The target was a phosphoesterase from Bacillota, possibly a single domain of it.

Target sequence: MRILVVSDTHGDVYSLQQAVLQQPKAEVIIHLGDGASEASDLKFQYPNKAVLQVRGNCDWGNSLPIFGIQTIEGKRFFFTHGHAYHAKSGMLSLVMAARENHADVLLFGHTHLAVTDYENGLYIMNPGTLSGSGCGRKTYGIVDITPAGIVTNIMNLR

Starting antibody Fv, with the heavy and light chains each numbered sequentially: VH: QVQLVQSGAEVKKPGSSVKVSCKASGGSFSSYTIIWVRQAPGQGLEWMGRIIPSVGNTNYAQKFQGRVTITADKSTTTAYMELSSLRSEDTAVYYCARALDNDIFSAIADWGQGTLVTVSS VL: DIQMTQSPSTLSASVGDRVTITCRASQSISNYLAWYQQKPGKAPKLLIYKASTLQSGVPSRFSGSGSGTEFTLTISSLQPDDFATYYCQQYRRSPFTFGQGTKLEIK

The predicted pose of the binder on its target:
Amino acid sequence: MRILVVSDTHGDVYSLQQAVLQQPKAEVIIHLGDGASEASDLKFQYPNKAVLQVRGNCDWGNSLPIFGIQTIEGKRFFFTHGHAYHAKSGMLSLVMAARENHADVLLFGHTHLAVTDYENGLYIMNPGTLSGSGCGRKTYGIVDITPAGIVTNIMNLR
Amino acid sequence: QVQLVQSGAEVKKPGSSVKVSCKASGGSFSSYTIIWVRQAPGQGLEWMGRIIPSVGNTNYAQKFQGRVTITADKSTTTAYMELSSLRSEDTAVYYCARALDNDIFSAIADWGQGTLVTVSS
Amino acid sequence: DIQMTQSPSTLSASVGDRVTITCRASQSISNYLAWYQQKPGKAPKLLIYKASTLQSGVPSRFSGSGSGTEFTLTISSLQPDDFATYYCQQYRRSPFTFGQGTKLEIK
Repeated sequence: MRILVVSDTHGDVYSLQQAVLQQPKAEVIIHLGDGASEASDLKFQYPNKAVLQVRGNCDWGNSLPIFGIQTIEGKRFFFTHGHAYHAKSGMLSLVMAARENHADVLLFGHTHLAVTDYENGLYIMNPGTLSGSGCGRKTYGIVDITPAGIVTNIMNLR
Repeated sequence: QVQLVQSGAEVKKPGSSVKVSCKASGGSFSSYTIIWVRQAPGQGLEWMGRIIPSVGNTNYAQKFQGRVTITADKSTTTAYMELSSLRSEDTAVYYCARALDNDIFSAIADWGQGTLVTVSS
Repeated sequence: DIQMTQSPSTLSASVGDRVTITCRASQSISNYLAWYQQKPGKAPKLLIYKASTLQSGVPSRFSGSGSGTEFTLTISSLQPDDFATYYCQQYRRSPFTFGQGTKLEIK
């Protein structure tokens, strides 16, 4: 099972669509916030895919949750934008929340900095940003669930 | 141990809407994925959509996209399915059901008793 | 959408018979297949999930097998309570489609 992980699209519909097109085998898409409108549109564009969303700090006036806990092919995902857990100040609150919820995978955004890491049974990923406004690279994440385990990768859009 | 009790039968005119309720008891409602399935008289089962109340996520069969709305109220442990722009082909028994587990890819474990919706002029 | 095709559409059998119902998916669903039993006027009941795992409380005369695109439900010794309609369902890819059903009748 392949899971596409994206974050911080900030209205860049084109970059989001390109990420999805580059990963046609992804059956699940997780959008980590700061792009609620374009992420919601994916549900209409890809009705055969599961599209999960959480609320970022720039997502006003909607009912999206601050975090999600969801099992996908037997692996427990804790996913959040990260602003409510002070992600720009460090990882302690995020990792504690993920471990308290018995997560196998922690996904967060907000910092716009792509990272993948592993700590004591916990896979950790920030997919970076797909925003067109930054000086940095546009990136997204891939989580593959295999019989042998979990594999995480950061992908460049450009 | 999970029990799902649905609202009673309804008779509707073409072009109207129906909202079927599904009250859950037993277990934690916030951990339930709720599925809606319908069955036209003498016909097979048709998957309509689902809601994951814990993350507020919905997924609808494309056939119903734009006509169906599935919601959940955690405070009353009740799910709802609303179908608009009713046609005679929408005459069916509507079931709510609970997923077997919390995986996105899950079979259906517990079923409500069904709600007959009849659409006739 | 993934199409699920059951065979046969109707099956006549006697108490004590071994019966087999098949289900074919239009594309691979791995083992994401469930079997349901439905009696007239009742909601469906889960029998088997993950192609071969028996649901709690279901008699051991029911078994399932298969992976990919071809699946079978077997009743090893048919009992009077088993005359019903049987449905397969894939839950690999939305919408989670059902087969058209197999009516199992007394003969």

All structures and effects on binding were computed, and none was measured experimentally.

## Candidate 1: light P95D

The light P95D variant's predicted affinity fell below that of the starting sequence. Both proline and aspartate only grazed target N48, but light D1 and the backbone of light S94 lost their hydrogen bonds to it. The proline may have held CDR-L3 in shape.

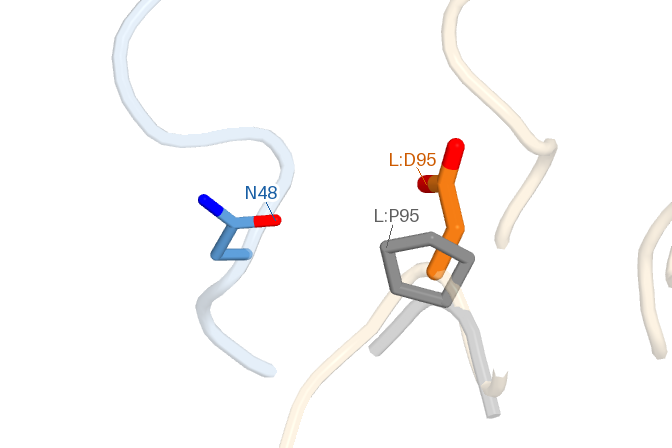
Light P95D near target N48, with the old side chain gray, the new one orange and the target blue. Dashes in these pictures mark polar contacts in a single prediction; the text follows the consensus of the predictions, so the two can differ.

## Candidate 2: heavy N102G

The predicted effect of heavy N102G on affinity was beneficial. This CDR-H3 position kept its backbone hydrogen bond to target Q70. Heavy T33 and I52 gained contacts with Q70, and heavy S54 bonded to the target I69 backbone, while heavy Q62, heavy Q65 and light D1 lost contacts. A small shift in the pose may explain the gain. This became the parent sequence.

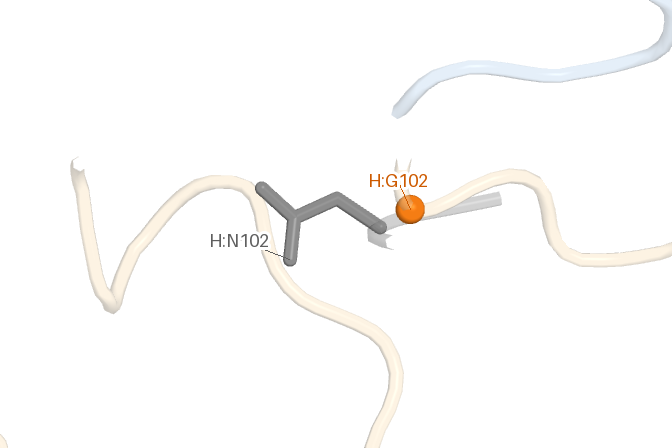
Close-up of heavy N102G.

## Candidate 3: heavy S30T, heavy G102T, light R92I

With heavy S30T, heavy G102T and light R92I, the binder was expected to fall far short of the parent sequence. Heavy S30 and light R92 had made only marginal contacts, and heavy G102 a backbone bond to target Q70. The variant could not be placed reliably on the target, leaving the cause unresolved.

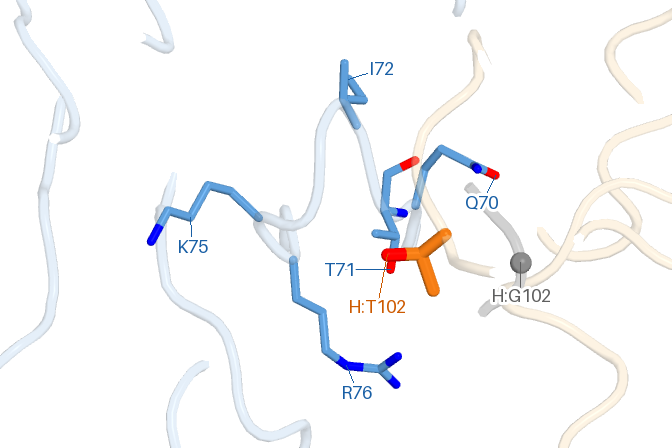
Heavy G102T laid onto the parent pose, near target Q70, T71 and I72.

## Candidate 4: heavy D103K, light Y32F, light R92K

Together, heavy D103K, light Y32F and light R92K seemed in the model to strongly disfavor complex formation. In CDR-H3, heavy D103 had packed against target T71, I72 and E73 and hydrogen-bonded to the backbone of E73 and G74. Lysine traded most of this for a salt bridge with E73. Light F32, lacking the hydroxyl, lost contact with E73, and light position 92 remained marginal. The lost hydrogen bonds plausibly outweighed the new charge pair.

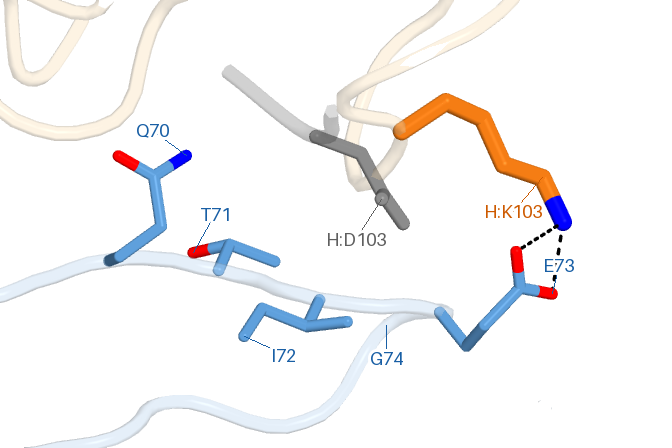
Heavy D103K beside target residues Q70 to G74.

## Candidate 5: heavy S30N, heavy S54H, heavy I104L

Given heavy S30N, S54H and I104L, the model expected essentially unaltered binding. Leucine in CDR-H3 kept the isoleucine's contacts with target Q70, T71 and I72 and also reached V28 and A50. Heavy H54 lost the serine's bond to the target I69 backbone, and heavy N30 made no lasting contact. Gains and losses may have canceled, and the parent sequence was kept.

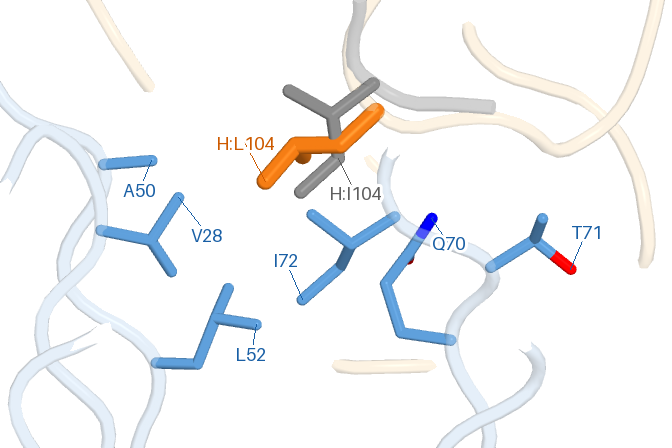
Heavy I104L among target V28, A50, Q70 and I72.

## Candidate 6: heavy G102K, heavy I104L, light Y32K

With heavy G102K, heavy I104L and light Y32K, predicted affinity rose above that of the parent sequence. In CDR-L1, light K32 replaced the tyrosine's hydrogen bond and packing with a salt bridge to target E73. Heavy L104 added packing against target V28, and heavy K102 kept the backbone bond to Q70. The contacts gained in candidate 2 disappeared, while heavy Q65 and light D1 regained theirs. Charge pairing and hydrophobic fit may both have helped, though neither was isolated. All three substitutions were carried forward.

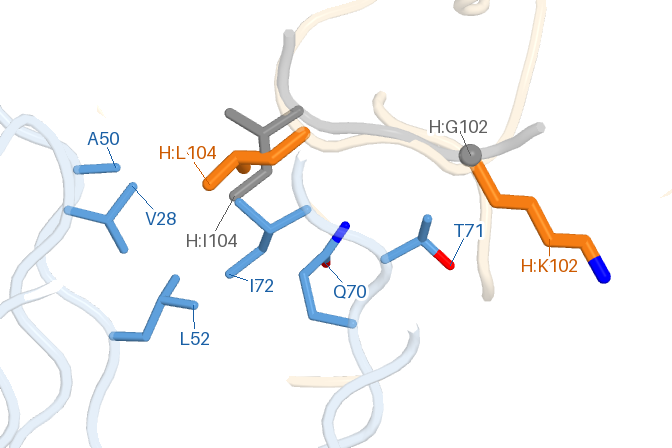
Heavy I104L and G102K near target V28, Q70, T71 and I72.

## Candidate 7: heavy V55L

Heavy V55L had a beneficial effect on predicted affinity. Valine at this CDR-H2 position had rested against target P65, whereas leucine packed against G68 and F79. The longer side chain probably reached this nonpolar patch more fully. The substitution joined the parent sequence.

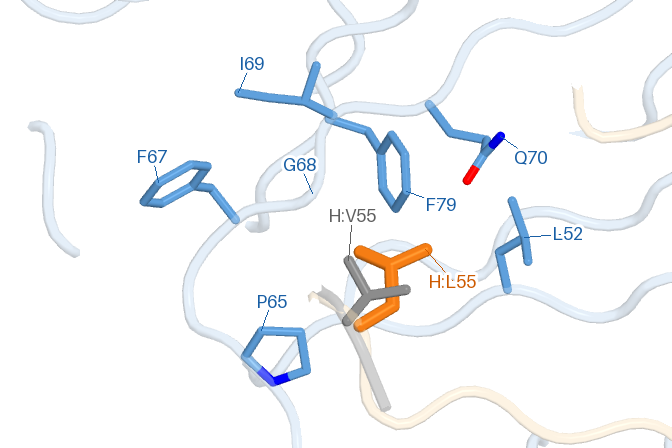
Heavy V55L near target P65, G68 and F79.

## Candidate 8: heavy D103Y

With heavy D103Y included, the binder was predicted to underperform the parent sequence by a wide margin. The aspartate's contacts with target T71 through G74 vanished, and tyrosine lay against Y14, outside the original site. Heavy L55 and N57 also lost their packing. The bulky ring apparently could not replace a compact hydrogen-bond acceptor, and the pose changed.

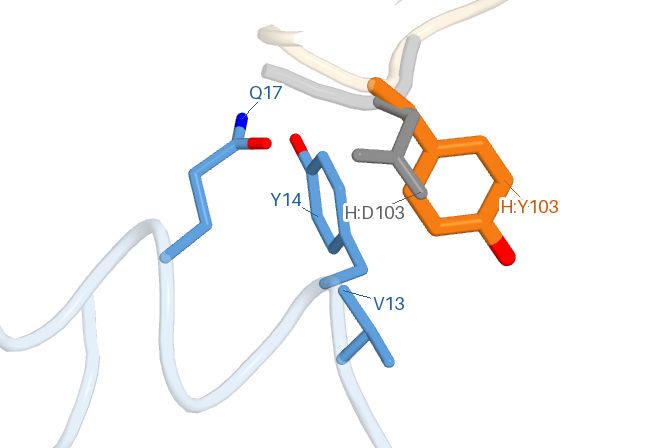
Heavy D103Y near target V13, Y14 and Q17, with the old binder laid onto the new pose.

## Candidate 9: heavy S54V

Relative to the parent sequence, heavy S54V seemed to leave modeled complex formation unaffected. The CDR-H2 serine had only brushed target P65, and valine made no consistent contact, so there was probably little to lose. It was not retained.

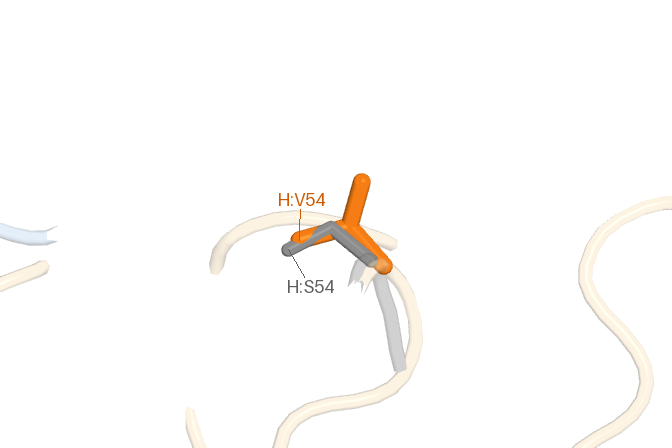
Close-up of heavy S54V.

## Candidate 10: light R93S

Given light R93S, the model expected about the same binding. The CDR-L3 arginine had packed against target E27 and N48 and formed a salt bridge with E27. Serine instead hydrogen-bonded to the N48 backbone. Either this compensated or the salt bridge contributed little. The parent sequence kept arginine.

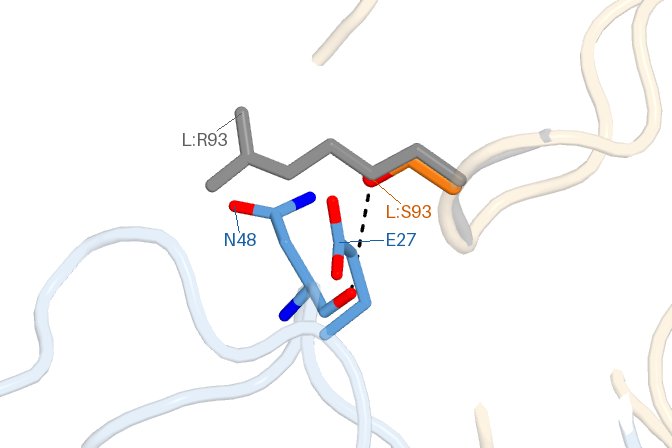
Light R93S beside target E27 and N48.

## Candidate 11: heavy N59A

The heavy N59A variant's predicted affinity stayed level with the parent sequence. Alanine gave up a CDR-H2 hydrogen bond to the target P47 backbone, and heavy L104 lost contact with target A50. Both contacts thus appeared dispensable, but the substitution was not adopted.

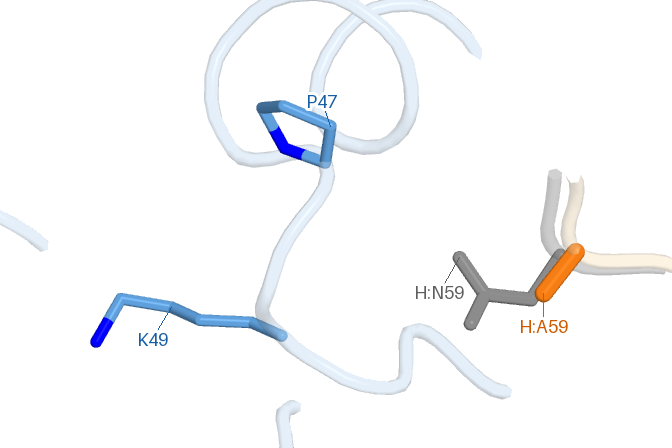
Heavy N59A near target P47 and K49.

## Candidate 12: heavy L104R

The predicted effect of heavy L104R was severely detrimental. Leucine had sat among target V28, A50, Q70 and I72, pairing its backbone with T71. Arginine yielded no dependable model of the complex, probably because a long, charged side chain suited this largely hydrophobic site poorly.

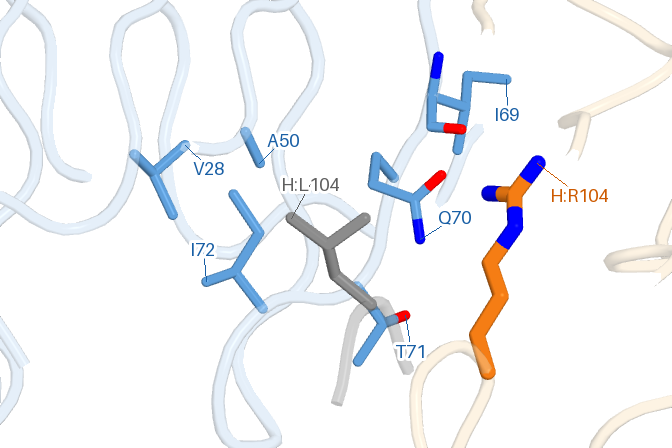
Heavy L104R laid onto the parent pose, among target V28, A50, Q70 and I72.

## Candidate 13: heavy N57E, heavy T58R, heavy D103Q

With heavy N57E, T58R and D103Q, the binder was expected to underperform the parent sequence. Heavy E57 exchanged a hydrogen bond to the target V51 backbone for a salt bridge with K43, which heavy position 58 still only skimmed. Heavy Q103 kept the bonds to the target E73 and G74 backbone but lost packing against I72, and heavy L104 and F105 each lost a contact. Looser CDR-H3 packing was a plausible but unisolated cause.

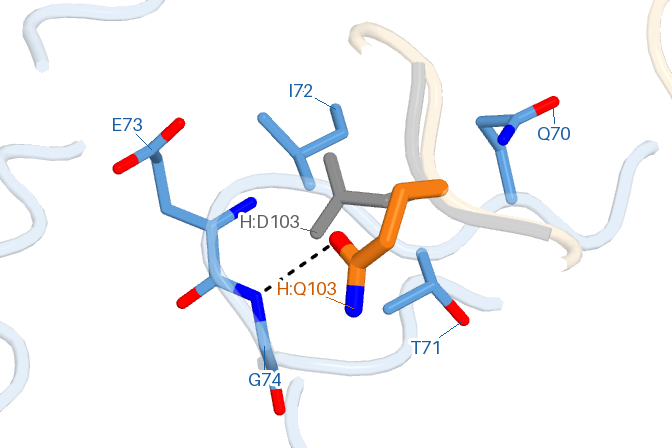
Heavy D103Q beside target residues Q70 to G74.

## Candidate 14: heavy K102R, heavy L104F, light S94P

Heavy K102R, heavy L104F and light S94P together seemed to disfavor complex formation in the model. Heavy R102 kept the backbone bond to target Q70. Heavy F104 still paired with the target T71 backbone but packed only against A50, suggesting a poor fit for the ring. Light P94 lost the serine's bond to target P47 and its packing against N48, and light R93 and heavy N59 also lost contacts. Either region could have been responsible.

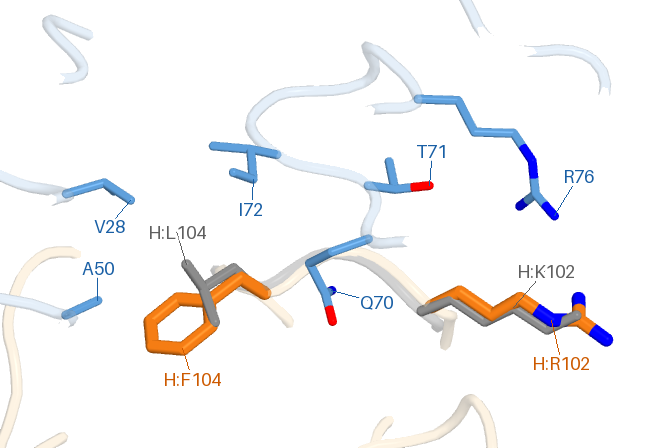
Heavy L104F and K102R near target V28, A50, Q70 and I72.

## Candidate 15: heavy N57D

Given heavy N57D, the model expected little change in binding. Aspartate kept the CDR-H2 packing against target L52 and swapped the V51 backbone bond for a salt bridge with K43. This apparently even trade, which was not carried forward, suggested that the similar swap in candidate 13 was not its main problem.

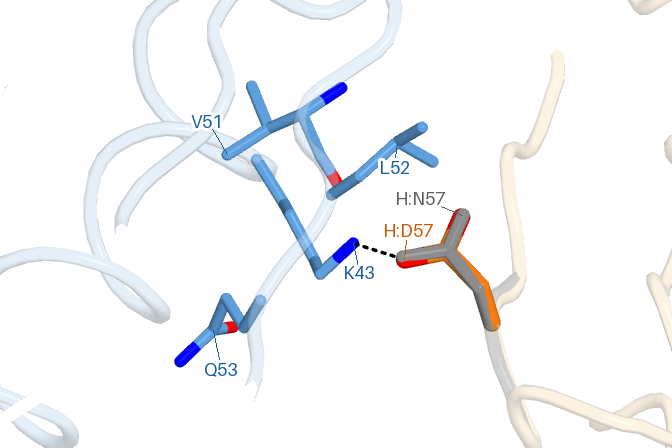
Heavy N57D near target K43, V51 and L52.

## Candidate 16: heavy R50W, heavy N57L, heavy N59W

With heavy R50W, N57L and N59W, predicted affinity sank far below that of the parent sequence. Heavy W50 lost the arginine's faint contact with target A50. Heavy L57 still touched target L52, and heavy W59 packed against A50, V51 and L52, but the hydrogen bonds to the V51 and P47 backbone were gone. Heavy L55 and L104 each lost a contact. Since heavy N59A had been tolerated, crowding or the combined loss of polar contacts seemed likelier than loss of the P47 bond alone.

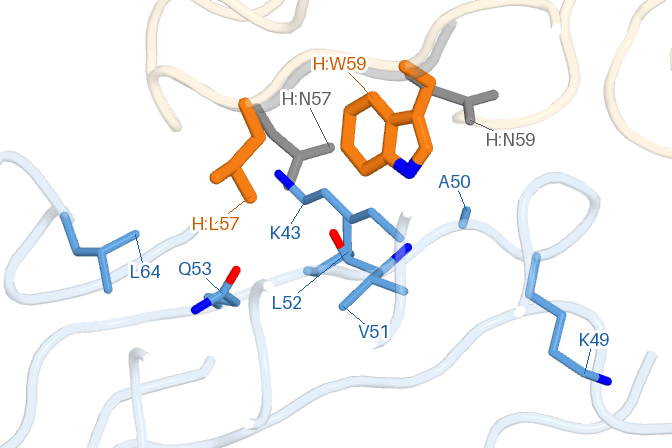
Heavy N57L and N59W near target A50, V51 and L52.

## What the predictions favored

The best design was candidate 7, which differed from the start by heavy V55L, N102K and I104L and light Y32K. It had a confidently modeled interface and was predicted to bind far better than the starting sequence.

Final sequence: VH: QVQLVQSGAEVKKPGSSVKVSCKASGGSFSSYTIIWVRQAPGQGLEWMGRIIPSLGNTNYAQKFQGRVTITADKSTTTAYMELSSLRSEDTAVYYCARALDKDLFSAIADWGQGTLVTVSS VL: DIQMTQSPSTLSASVGDRVTITCRASQSISNKLAWYQQKPGKAPKLLIYKASTLQSGVPSRFSGSGSGTEFTLTISSLQPDDFATYYCQQYRRSPFTFGQGTKLEIK

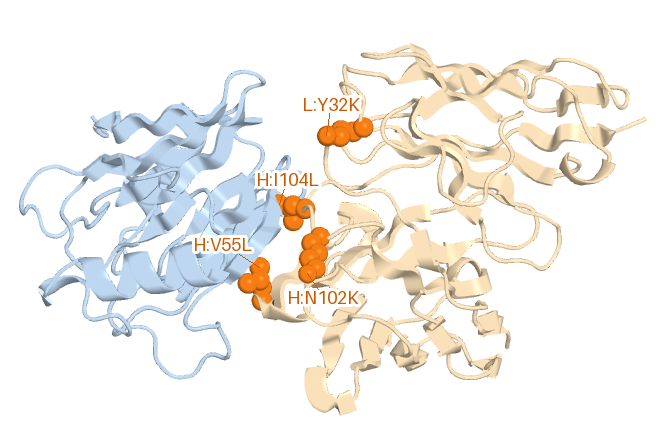
The final complex, with the target pale blue, the binder pale orange and the substituted side chains as orange spheres.

The predictions favored an interface centered on CDR-H3, along target Q70 to G74. Heavy 102 bonded through its backbone and accommodated both glycine and lysine. Heavy 103 did best with aspartate, accepting hydrogen bonds from the target E73 and G74 backbone. Heavy 104 suited leucine or isoleucine near target V28, A50 and I72. Heavy F105, never varied, packed against target M1, V28 and I72.

Around this center, the models favored leucine at heavy 55 against target G68 and F79, and asparagine or aspartate at heavy 57. Lysine at light 32 complemented target E73, though it was only tested in combination. Heavy S54, heavy N59 and light R93 each tolerated replacement, and salt bridges to target E27 or K43 brought no clear advantage.

The predictions argued most directly against tyrosine at heavy 103, arginine at heavy 104 and aspartate in place of light P95. Combined substitutions also cast doubt on lysine or glutamine at heavy 103, phenylalanine at heavy 104 and added bulky hydrophobic residues at heavy 50, 57 and 59.